Antibody mutations at the surface of a KTSC domain-containing protein

The target is a KTSC domain-containing protein from Alphaproteobacteria: MPSTAISRIEYEPGTGTLDVRFQDSGRLYRYYDVPERVYAAFRKSVSKGRFFNDHIRDRYDFAHISADGPGRAAA

The starting antibody Fv, with heavy chain (HC) and light chain (LC) each numbered sequentially, is: VH: EVQLQQSGTVLARPGASVKMSCKASGYTFTSRYLHWVKQRPGQGLEWIGTIFPGDGDTSYNQKFKGKAKLTAVTSASTAYMEVSSLTNEDSAVYYCTRRDYGADGLFYYWGQGTSVTVSS VL: DVLMTQTPLSLPVSLGDQASISCRSSQSLLSSLGNNLLEWYLQKPGQSPKLLIYKASNRASGVPDRFSGSGSGTDFTLKISRVEAEDLGVYYCFQHNKGRTFGGGTKLEIK

A model of the two together, with the target as the first chain:
């Protein structure tokens, strides 16, 4: 079950790229073409998890971004 | 496989309008911005604007406000650009383009272009 | 508006030469996340443009490693270590940190 507890939110206005990292899984999801106005509302929301589920999860395309652990750069 | 298929060559008169199309396939049309780019012979590339077909949100290069109008028909997975009040400066190849999912480049997938010639 | 200046406008080369193309912006292209939102495109005659480099230095899929991008902020360079016939065409830089602006282009051509 993916947690809606979000540990980090990062946004790049020039691309509309929204990165969301979930607390429990540690997984990073990259959402594409998210307007700056949506990010601004997300940042200001009282519940990040609820806002994400209501306004982001099913509206914008995304990819799961694999996280590399320490030492994987040599592979 | 993402594909952007553009409408055919147009010969138009000064003062007229042209509406060209970009039919998208291989992705969820409503969930990605589609961009339009103009190329005049010998004058390089210009970004015209973009549309989010899911809600019709548009953003334009200020130079093209009032000149270009972007729309989309989601049931047909087709974006349109209308260029109005044509002059010789509107003679160009027009591309639709969109970004790659796995790289952050904005213009990874390109249509083949629509050539517009405004006869003097 | 962000202005983009490419130099040179025309770059005649012999096959096998190194080529270097400069792109300068009137404002910093460094995003809030620390990425340089600067791209390079190649357009061969009769073709649509093709993405070569994104984020100033990352090669797009399928782009040979003889292409390299460097620079940060306002000064950027595209280098081709050994020019091949398939590299001939017009190169454009493109910024998308504030608005979206192409450079004027650099034509890479045989002497």

All structures here, and all gains or losses in binding, are computed rather than measured.

The first candidate carries HC Arg99His. In the starting sequence, this CDR-H3 arginine forms a salt bridge with target Asp33 and hydrogen bonds with target Thr17 and the Thr15 backbone. As modeled, the mutation appears to impair binding severely, and no reliable complex emerges. Histidine is shorter and mostly uncharged, so it probably cannot replace arginine's reach or its pairing with an acid. The starting sequence remains the parent.

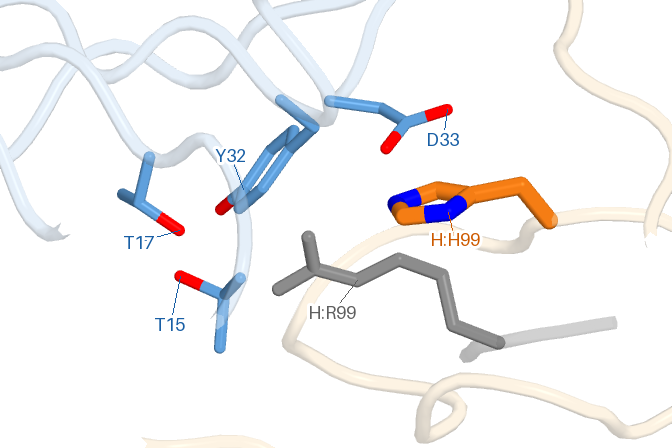
HC Arg99His near target Thr15, Thr17 and Asp33, with the old side chain gray, the new one orange and target residues blue. Only one of the repeated predictions is pictured each time, with dashes for its possible hydrogen bonds; some don't hold up in repeat predictions, and the text doesn't count them.

The next candidate combines HC Arg99His + LC Leu37Tyr, altering the same arginine and a CDR-L1 leucine that rests against target Glu12 and Gly14. With both in place, predicted binding falls steeply, again without a dependable pose. Since the histidine is damaging by itself, this shows only that the tyrosine does not rescue it.

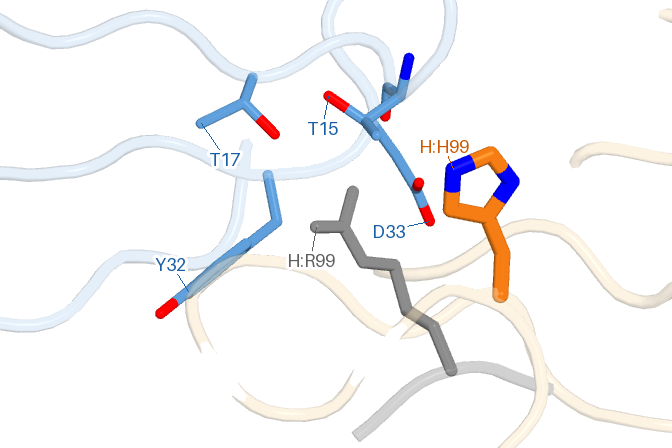
HC Arg99His, overlaid on the parent's pose, near target Thr15, Thr17 and Asp33.

In HC Asp55Phe + LC Lys55Leu, the CDR-H2 aspartate being replaced forms salt bridges with target Arg37 and Arg59, while the CDR-L2 lysine has no lasting contact. This candidate likely ranks above the parent sequence as a binder, and it becomes the new parent. The pose shifts, HC Phe55 lies against target Pro35, Arg37 and Val38, and HC Phe52 gains contact with Pro35 too, although hydrogen bonds from HC Ser31 to target Asp61 and HC Arg99 to target Thr15 disappear. Covering a nonpolar patch may be worth more than exposed salt bridges. LC Leu55 stays clear of the target, but its contribution cannot be separated out.

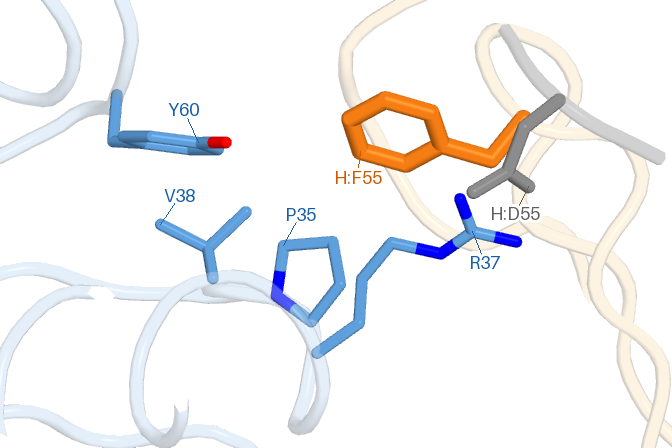
HC Asp55Phe, with the old binder overlaid on the new pose, near target Pro35, Arg37 and Val38.

LC Ser32Arg + LC Leu33Phe alters neighbors in CDR-L1. The serine hydrogen-bonds to the backbone of target Tyr11, and the leucine lies across target Glu10, Glu12, Thr17 and Asp19. The computed verdict on binding is much worse, with no trustworthy pose. Although the nearby acids might seem to invite arginine, two larger side chains may crowd a loop that sits close against the target's strands.

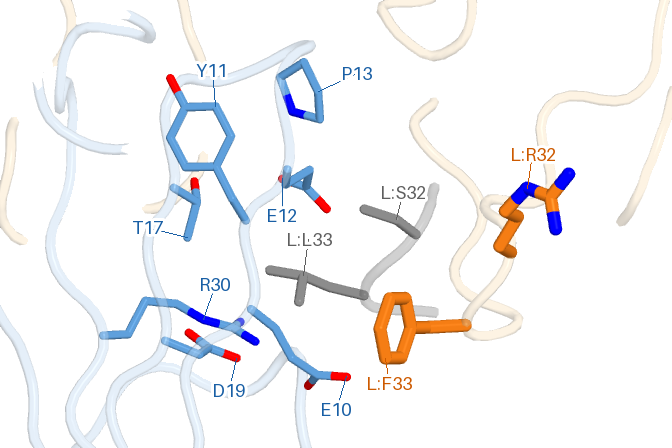
LC Ser32Arg + LC Leu33Phe, overlaid on the parent's pose, near target Glu10, Tyr11, Glu12 and Thr17.

HC Arg32Tyr + HC Tyr33Ala changes CDR-H1. The arginine pairs with target Asp61 and bonds to the Arg59 backbone; the tyrosine covers target Asp33 and Pro35, and its own backbone bonds to Asp33. With these mutations, predicted affinity drops sharply, and the binder cannot be placed with confidence. A charge pair and an aromatic surface are removed together, and either could account for the loss.

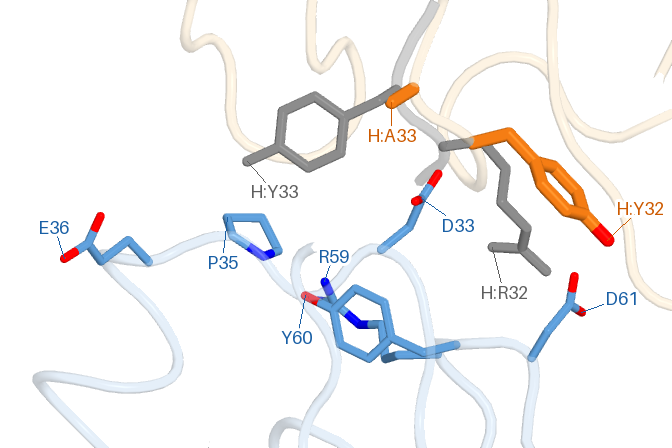
HC Arg32Tyr + HC Tyr33Ala, overlaid on the parent's pose, near target Asp33, Pro35, Arg59 and Asp61.

HC Tyr33His + HC Phe52Met replaces two rings that both touch target Pro35. In the model, the pair appears to weaken binding greatly. The antibody adopts a different pose, with HC His33 against target Tyr60 and Asp61, bonded to the latter's backbone, and HC Met52 only grazing target Asp58 and Arg59. Proline stacks well against aromatic faces, and losing that arrangement plausibly unseats the heavy chain.

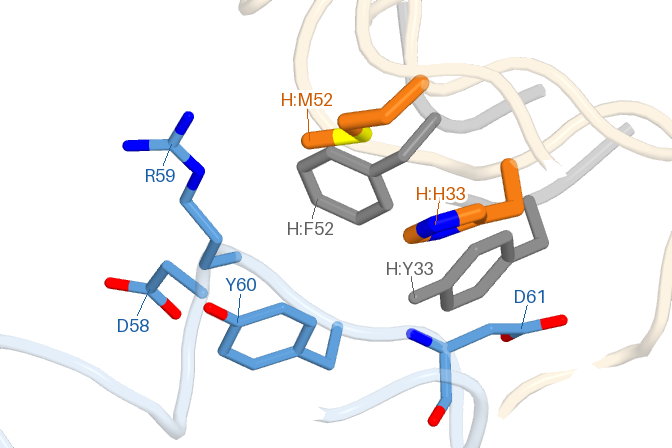
HC Tyr33His + HC Phe52Met, with the old binder overlaid on the new pose, near target Arg59, Tyr60 and Asp61.

HC Ser31Asn + HC Gly102Ser involves a serine that only brushes target Asp33, Arg59 and Tyr60, and a CDR-H3 glycine with no persistent contact. With these in place, predicted binding rises, and both are carried forward. HC Asn31 remains peripheral and HC Ser102 makes no stable contact. Elsewhere, the HC Tyr101 backbone gains a hydrogen bond to target Asp61 and LC His96 gains one to the target Gly14 backbone. The benefit may be indirect, perhaps through a less flexible CDR-H3.

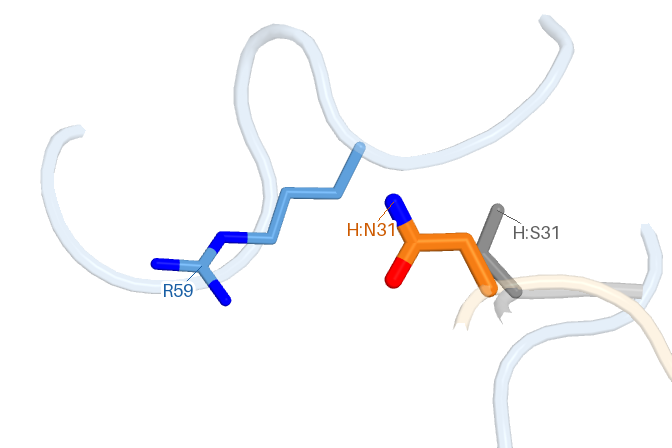
HC Ser31Asn beside target Arg59.

HC Asn31Trp + LC Leu33His replaces that peripheral asparagine and the leucine, which now rests on target Glu10 and Glu12. The candidate likely ranks far below the parent sequence, and its binding position is unresolved. Tryptophan may be too bulky for the rim, or the polar histidine may fit less well than leucine.

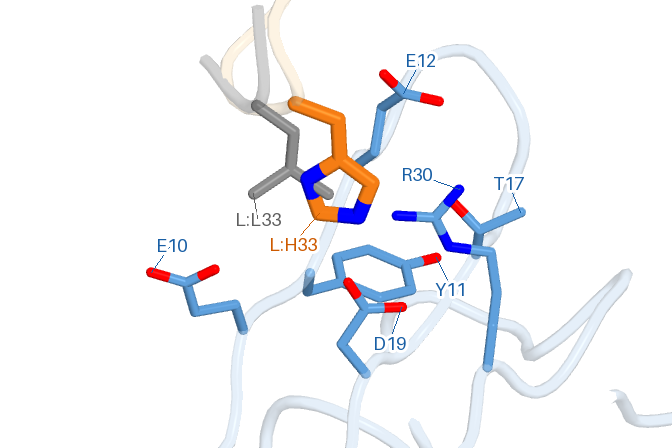
LC Leu33His near target Glu10, Glu12, Thr17 and Asp19.

HC Phe107Met changes a CDR-H3 residue that has no regular contact with the target. The predicted verdict is that binding worsens. Methionine makes no contact either, yet HC Arg99 loses its salt bridge to target Asp33, HC Tyr101 its bond to target Asp61 and HC Arg32 its bond to target Arg59. A backbone bond regained by HC Tyr33 does not compensate. The phenylalanine probably supports the loops from behind.

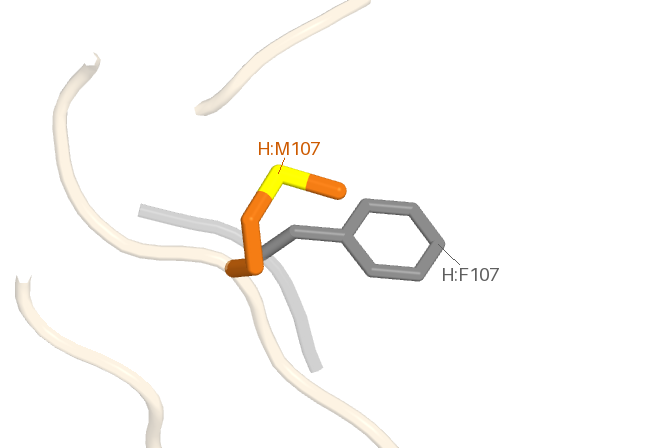
HC Phe107Met, with no target residue near enough to show.

HC Phe55Glu + HC Tyr101Val removes the ring covering target Pro35, Arg37 and Val38, along with one that leans on target Tyr32 and Asp61. Modeled affinity falls heavily, and no convincing complex forms. Glutamate could in principle pair with target Arg37, but it suits the nonpolar neighbors poorly, and valine offers far less surface than tyrosine. The blame cannot be divided between them.

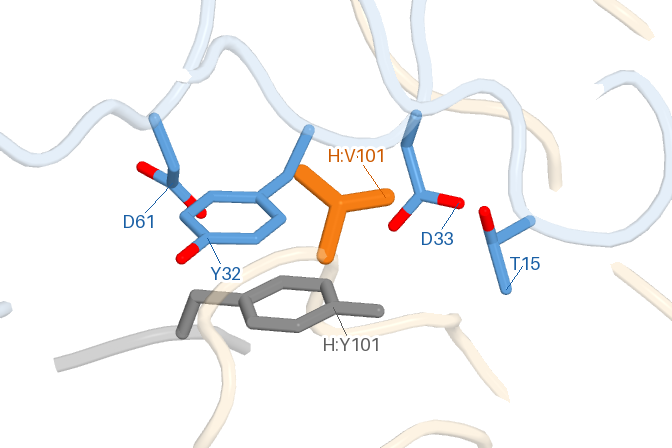
HC Tyr101Val, overlaid on the parent's pose, near target Tyr32 and Asp61.

HC Tyr33Ser changes only the tyrosine lying over target Asp33 and Pro35. The modeled mutation appears to impair binding. Serine hydrogen-bonds to target Asp33 through both side chain and backbone, but the pose shifts, HC Arg99 loses its salt bridge to that acid and HC Phe55 leaves target Arg37. New hydrogen bonds seem a poor exchange for the broad ring, consistent with the candidates carrying alanine or histidine here.

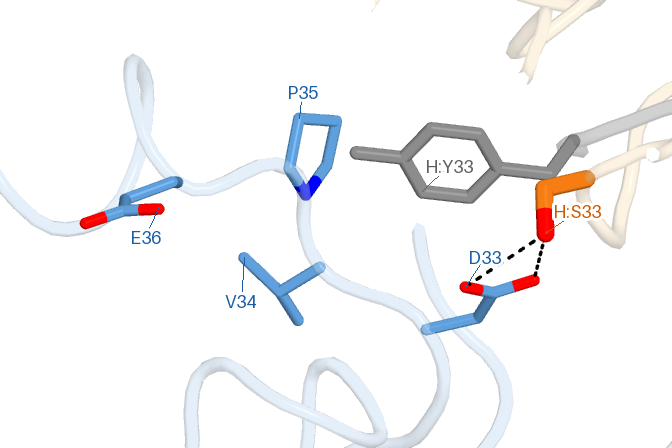
HC Tyr33Ser near target Asp33 and Pro35.

HC Ser102Pro + LC Leu37Phe alters a serine without a firm contact and a leucine nestled against target Glu12, Gly14 and Thr15. With this pair in place, computed binding falls a long way and the pose becomes uncertain. Proline may distort CDR-H3, or phenylalanine may be too large for the space beside the target's loop.

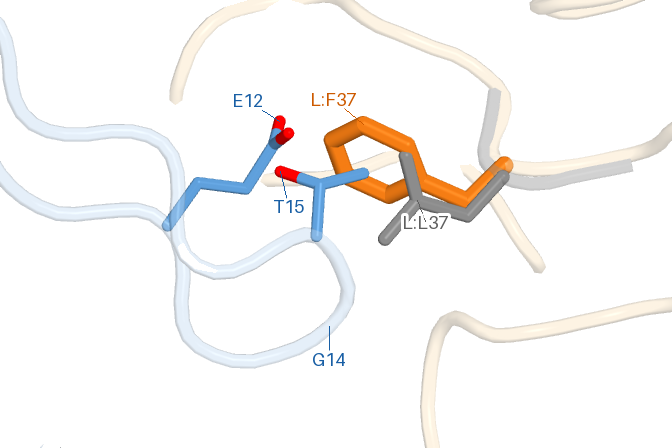
LC Leu37Phe, overlaid on the parent's pose, near target Glu12, Gly14 and Thr15.

In HC Asp57Trp + LC His96Thr, the outgoing aspartate forms a salt bridge with target Arg37, and the CDR-L3 histidine touches target Thr15 and bonds to the Gly14 backbone. The candidate likely ranks well beneath the parent sequence, with no credible pose. Tryptophan cannot balance the arginine's charge, and threonine may be too short to reach the target's loop; either could be responsible.

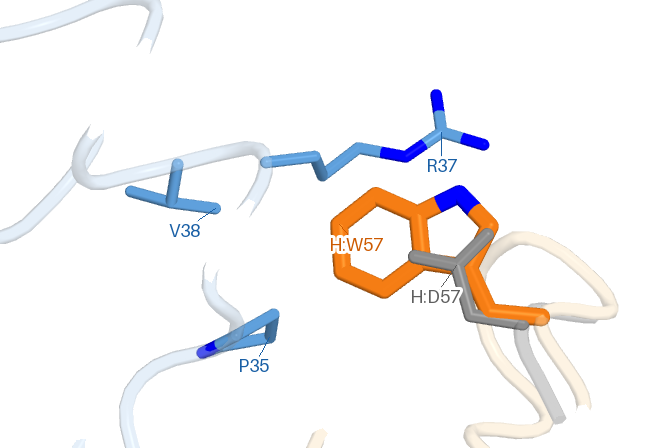
HC Asp57Trp, overlaid on the parent's pose, near target Pro35, Arg37 and Val38.

HC Asp100Glu + HC Ala103Ser changes a CDR-H3 aspartate that sits close to the like charge of target Asp61, and an alanine with no sustained contact. The computed verdict is improved binding, so this becomes the parent sequence. HC Glu100 only skims target Asp61, HC Ser103 makes no contact that persists, and HC Arg99 now packs against target Asp33. The longer side chain may let the charge swing away and ease repulsion, though the serine could also contribute.

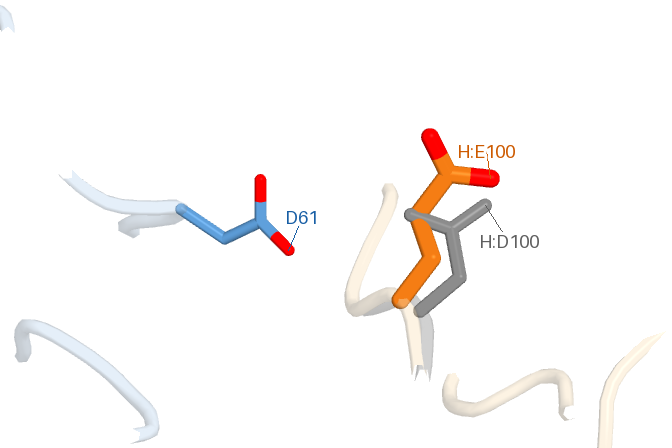
HC Asp100Glu beside target Asp61.

HC Gly105Tyr + LC Asn97His enlarges two residues, in CDR-H3 and CDR-L3, that have no consistent hold on the target. With these mutations, expected affinity declines steeply. The new side chains merely graze target Ala73 and Gly14, respectively, while the pose shifts, separating HC Arg99 from target Asp33 and breaking the bond from LC Asn35 to target Glu12. The added bulk probably disturbs the loops that present these established contacts.

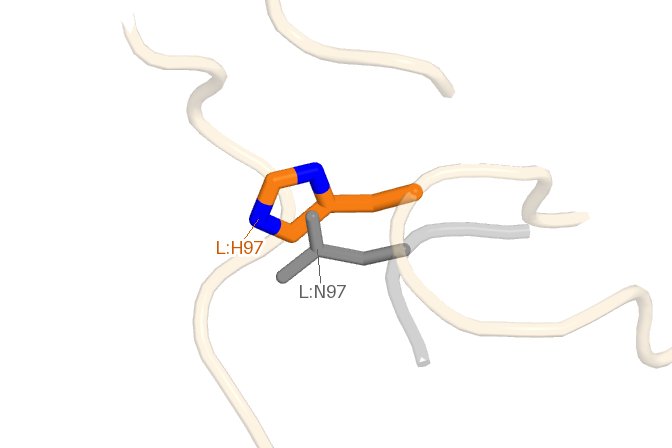
LC Asn97His, with no target residue near enough to show.

HC Glu100Asn + LC Leu33Trp replaces the glutamate skimming target Asp61 and the leucine, here resting on target Glu12. As modeled, the combination appears to damage binding badly. Tryptophan spreads over target Glu10, Tyr11, Glu12, Thr17, Asp19 and Arg30, and asparagine meets target Asp33. However, the pose shifts, HC Arg32 trades target Arg59 and Asp61 for Asp33, and HC Tyr33 loses its packing on Asp33. A wider local footprint may come at the cost of the overall fit.

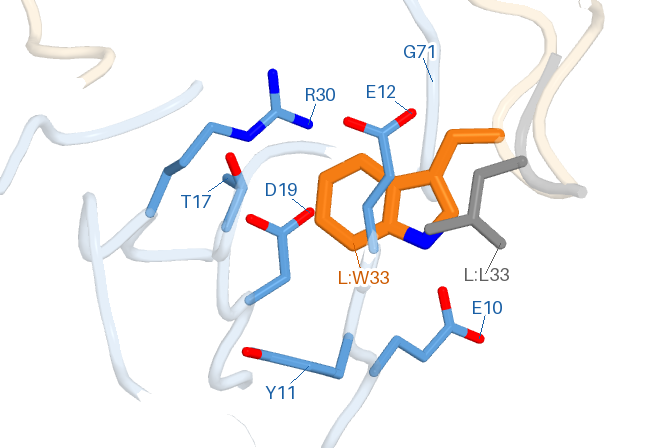
LC Leu33Trp near target Glu10, Glu12, Thr17, Asp19 and Arg30.

LC His96Leu changes only the histidine bonded to the target Gly14 backbone. With it in place, predicted binding rises, and the mutation joins the parent sequence. Leucine gives up the hydrogen bond and packs against target Thr15, while LC Leu33 regains target Thr17 and Asp19 and LC Leu37 leaves Gly14. A nonpolar side chain of this length seems to suit the threonine's methyl group better than a polar ring does.

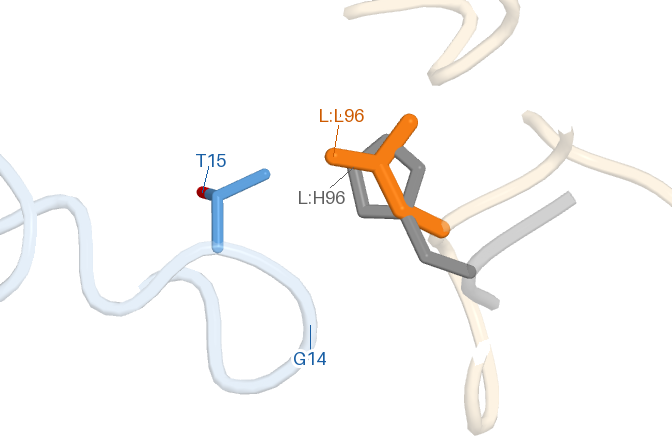
LC His96Leu near target Gly14 and Thr15.

LC Ser31Tyr + LC Leu33Gln alters a serine that touches and hydrogen-bonds to target Glu12, and the leucine spanning target Glu10, Glu12, Thr17 and Asp19. The candidate likely ranks far below the parent sequence. Tyrosine keeps the contact with Glu12 but not the bond, and glutamine only brushes target Gly71. The pose shifts, and LC Ser32, Asn35 and Leu37 lose their holds on target Tyr11 and Glu12, suggesting that CDR-L1 works as a closely fitted unit.

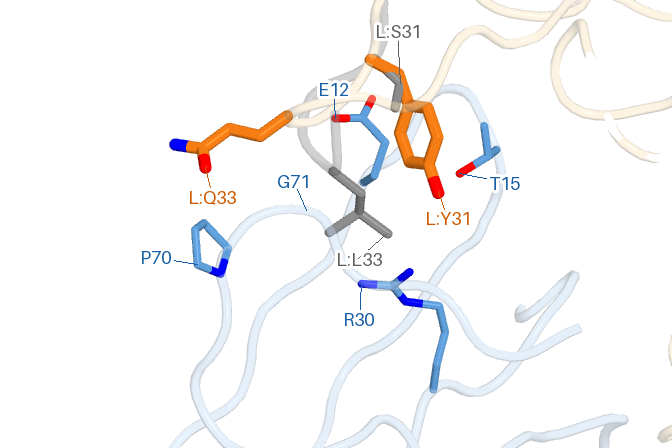
LC Ser31Tyr + LC Leu33Gln, with the old binder overlaid on the new pose, near target Glu12 and Gly71.

The best design carries HC Ser31Asn + HC Asp55Phe + HC Asp100Glu + HC Gly102Ser + HC Ala103Ser + LC Lys55Leu + LC His96Leu. It has a confidently modeled interface and is predicted to bind far better than the starting antibody.

Its sequence is: VH: EVQLQQSGTVLARPGASVKMSCKASGYTFTNRYLHWVKQRPGQGLEWIGTIFPGFGDTSYNQKFKGKAKLTAVTSASTAYMEVSSLTNEDSAVYYCTRREYSSDGLFYYWGQGTSVTVSS VL: DVLMTQTPLSLPVSLGDQASISCRSSQSLLSSLGNNLLEWYLQKPGQSPKLLIYLASNRASGVPDRFSGSGSGTDFTLKISRVEAEDLGVYYCFQLNKGRTFGGGTKLEIK

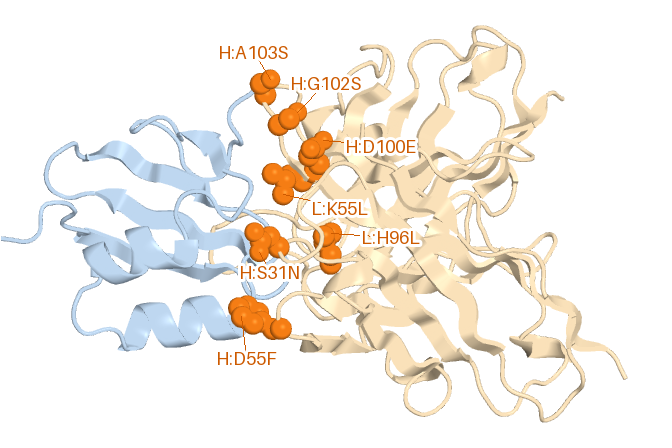
The final complex, with the target pale blue, the binder pale orange and mutated side chains as orange spheres.

For this target, the predictions favor arginines at HC 99 and HC 32 to meet target Asp33 and Asp61, and an aspartate at HC 57 opposite target Arg37. They favor aromatic rings at HC 33, 52 and 55 around target Pro35, and at HC 101 against target Tyr32, with HC Phe107 retained as a likely support.

On the light chain, they favor compact residues around the target's Glu10 to Thr17 stretch. LC Ser31 and Asn35 bond to target Glu12, LC Ser32 and Arg100 bond to the target backbone, and leucines at LC 33, 37 and 96 supply the packing. The evidence is most direct for HC Arg99, HC Tyr33, HC Phe107 and LC Leu96, whose positions were changed singly; the rest relies on paired mutations or modeled contacts. The predictions argue against enlarging CDR-L1 residues, stripping rings from the Pro35 patch, and adding bulk or new contacts that displace the salt bridges to target Asp33 and Asp61.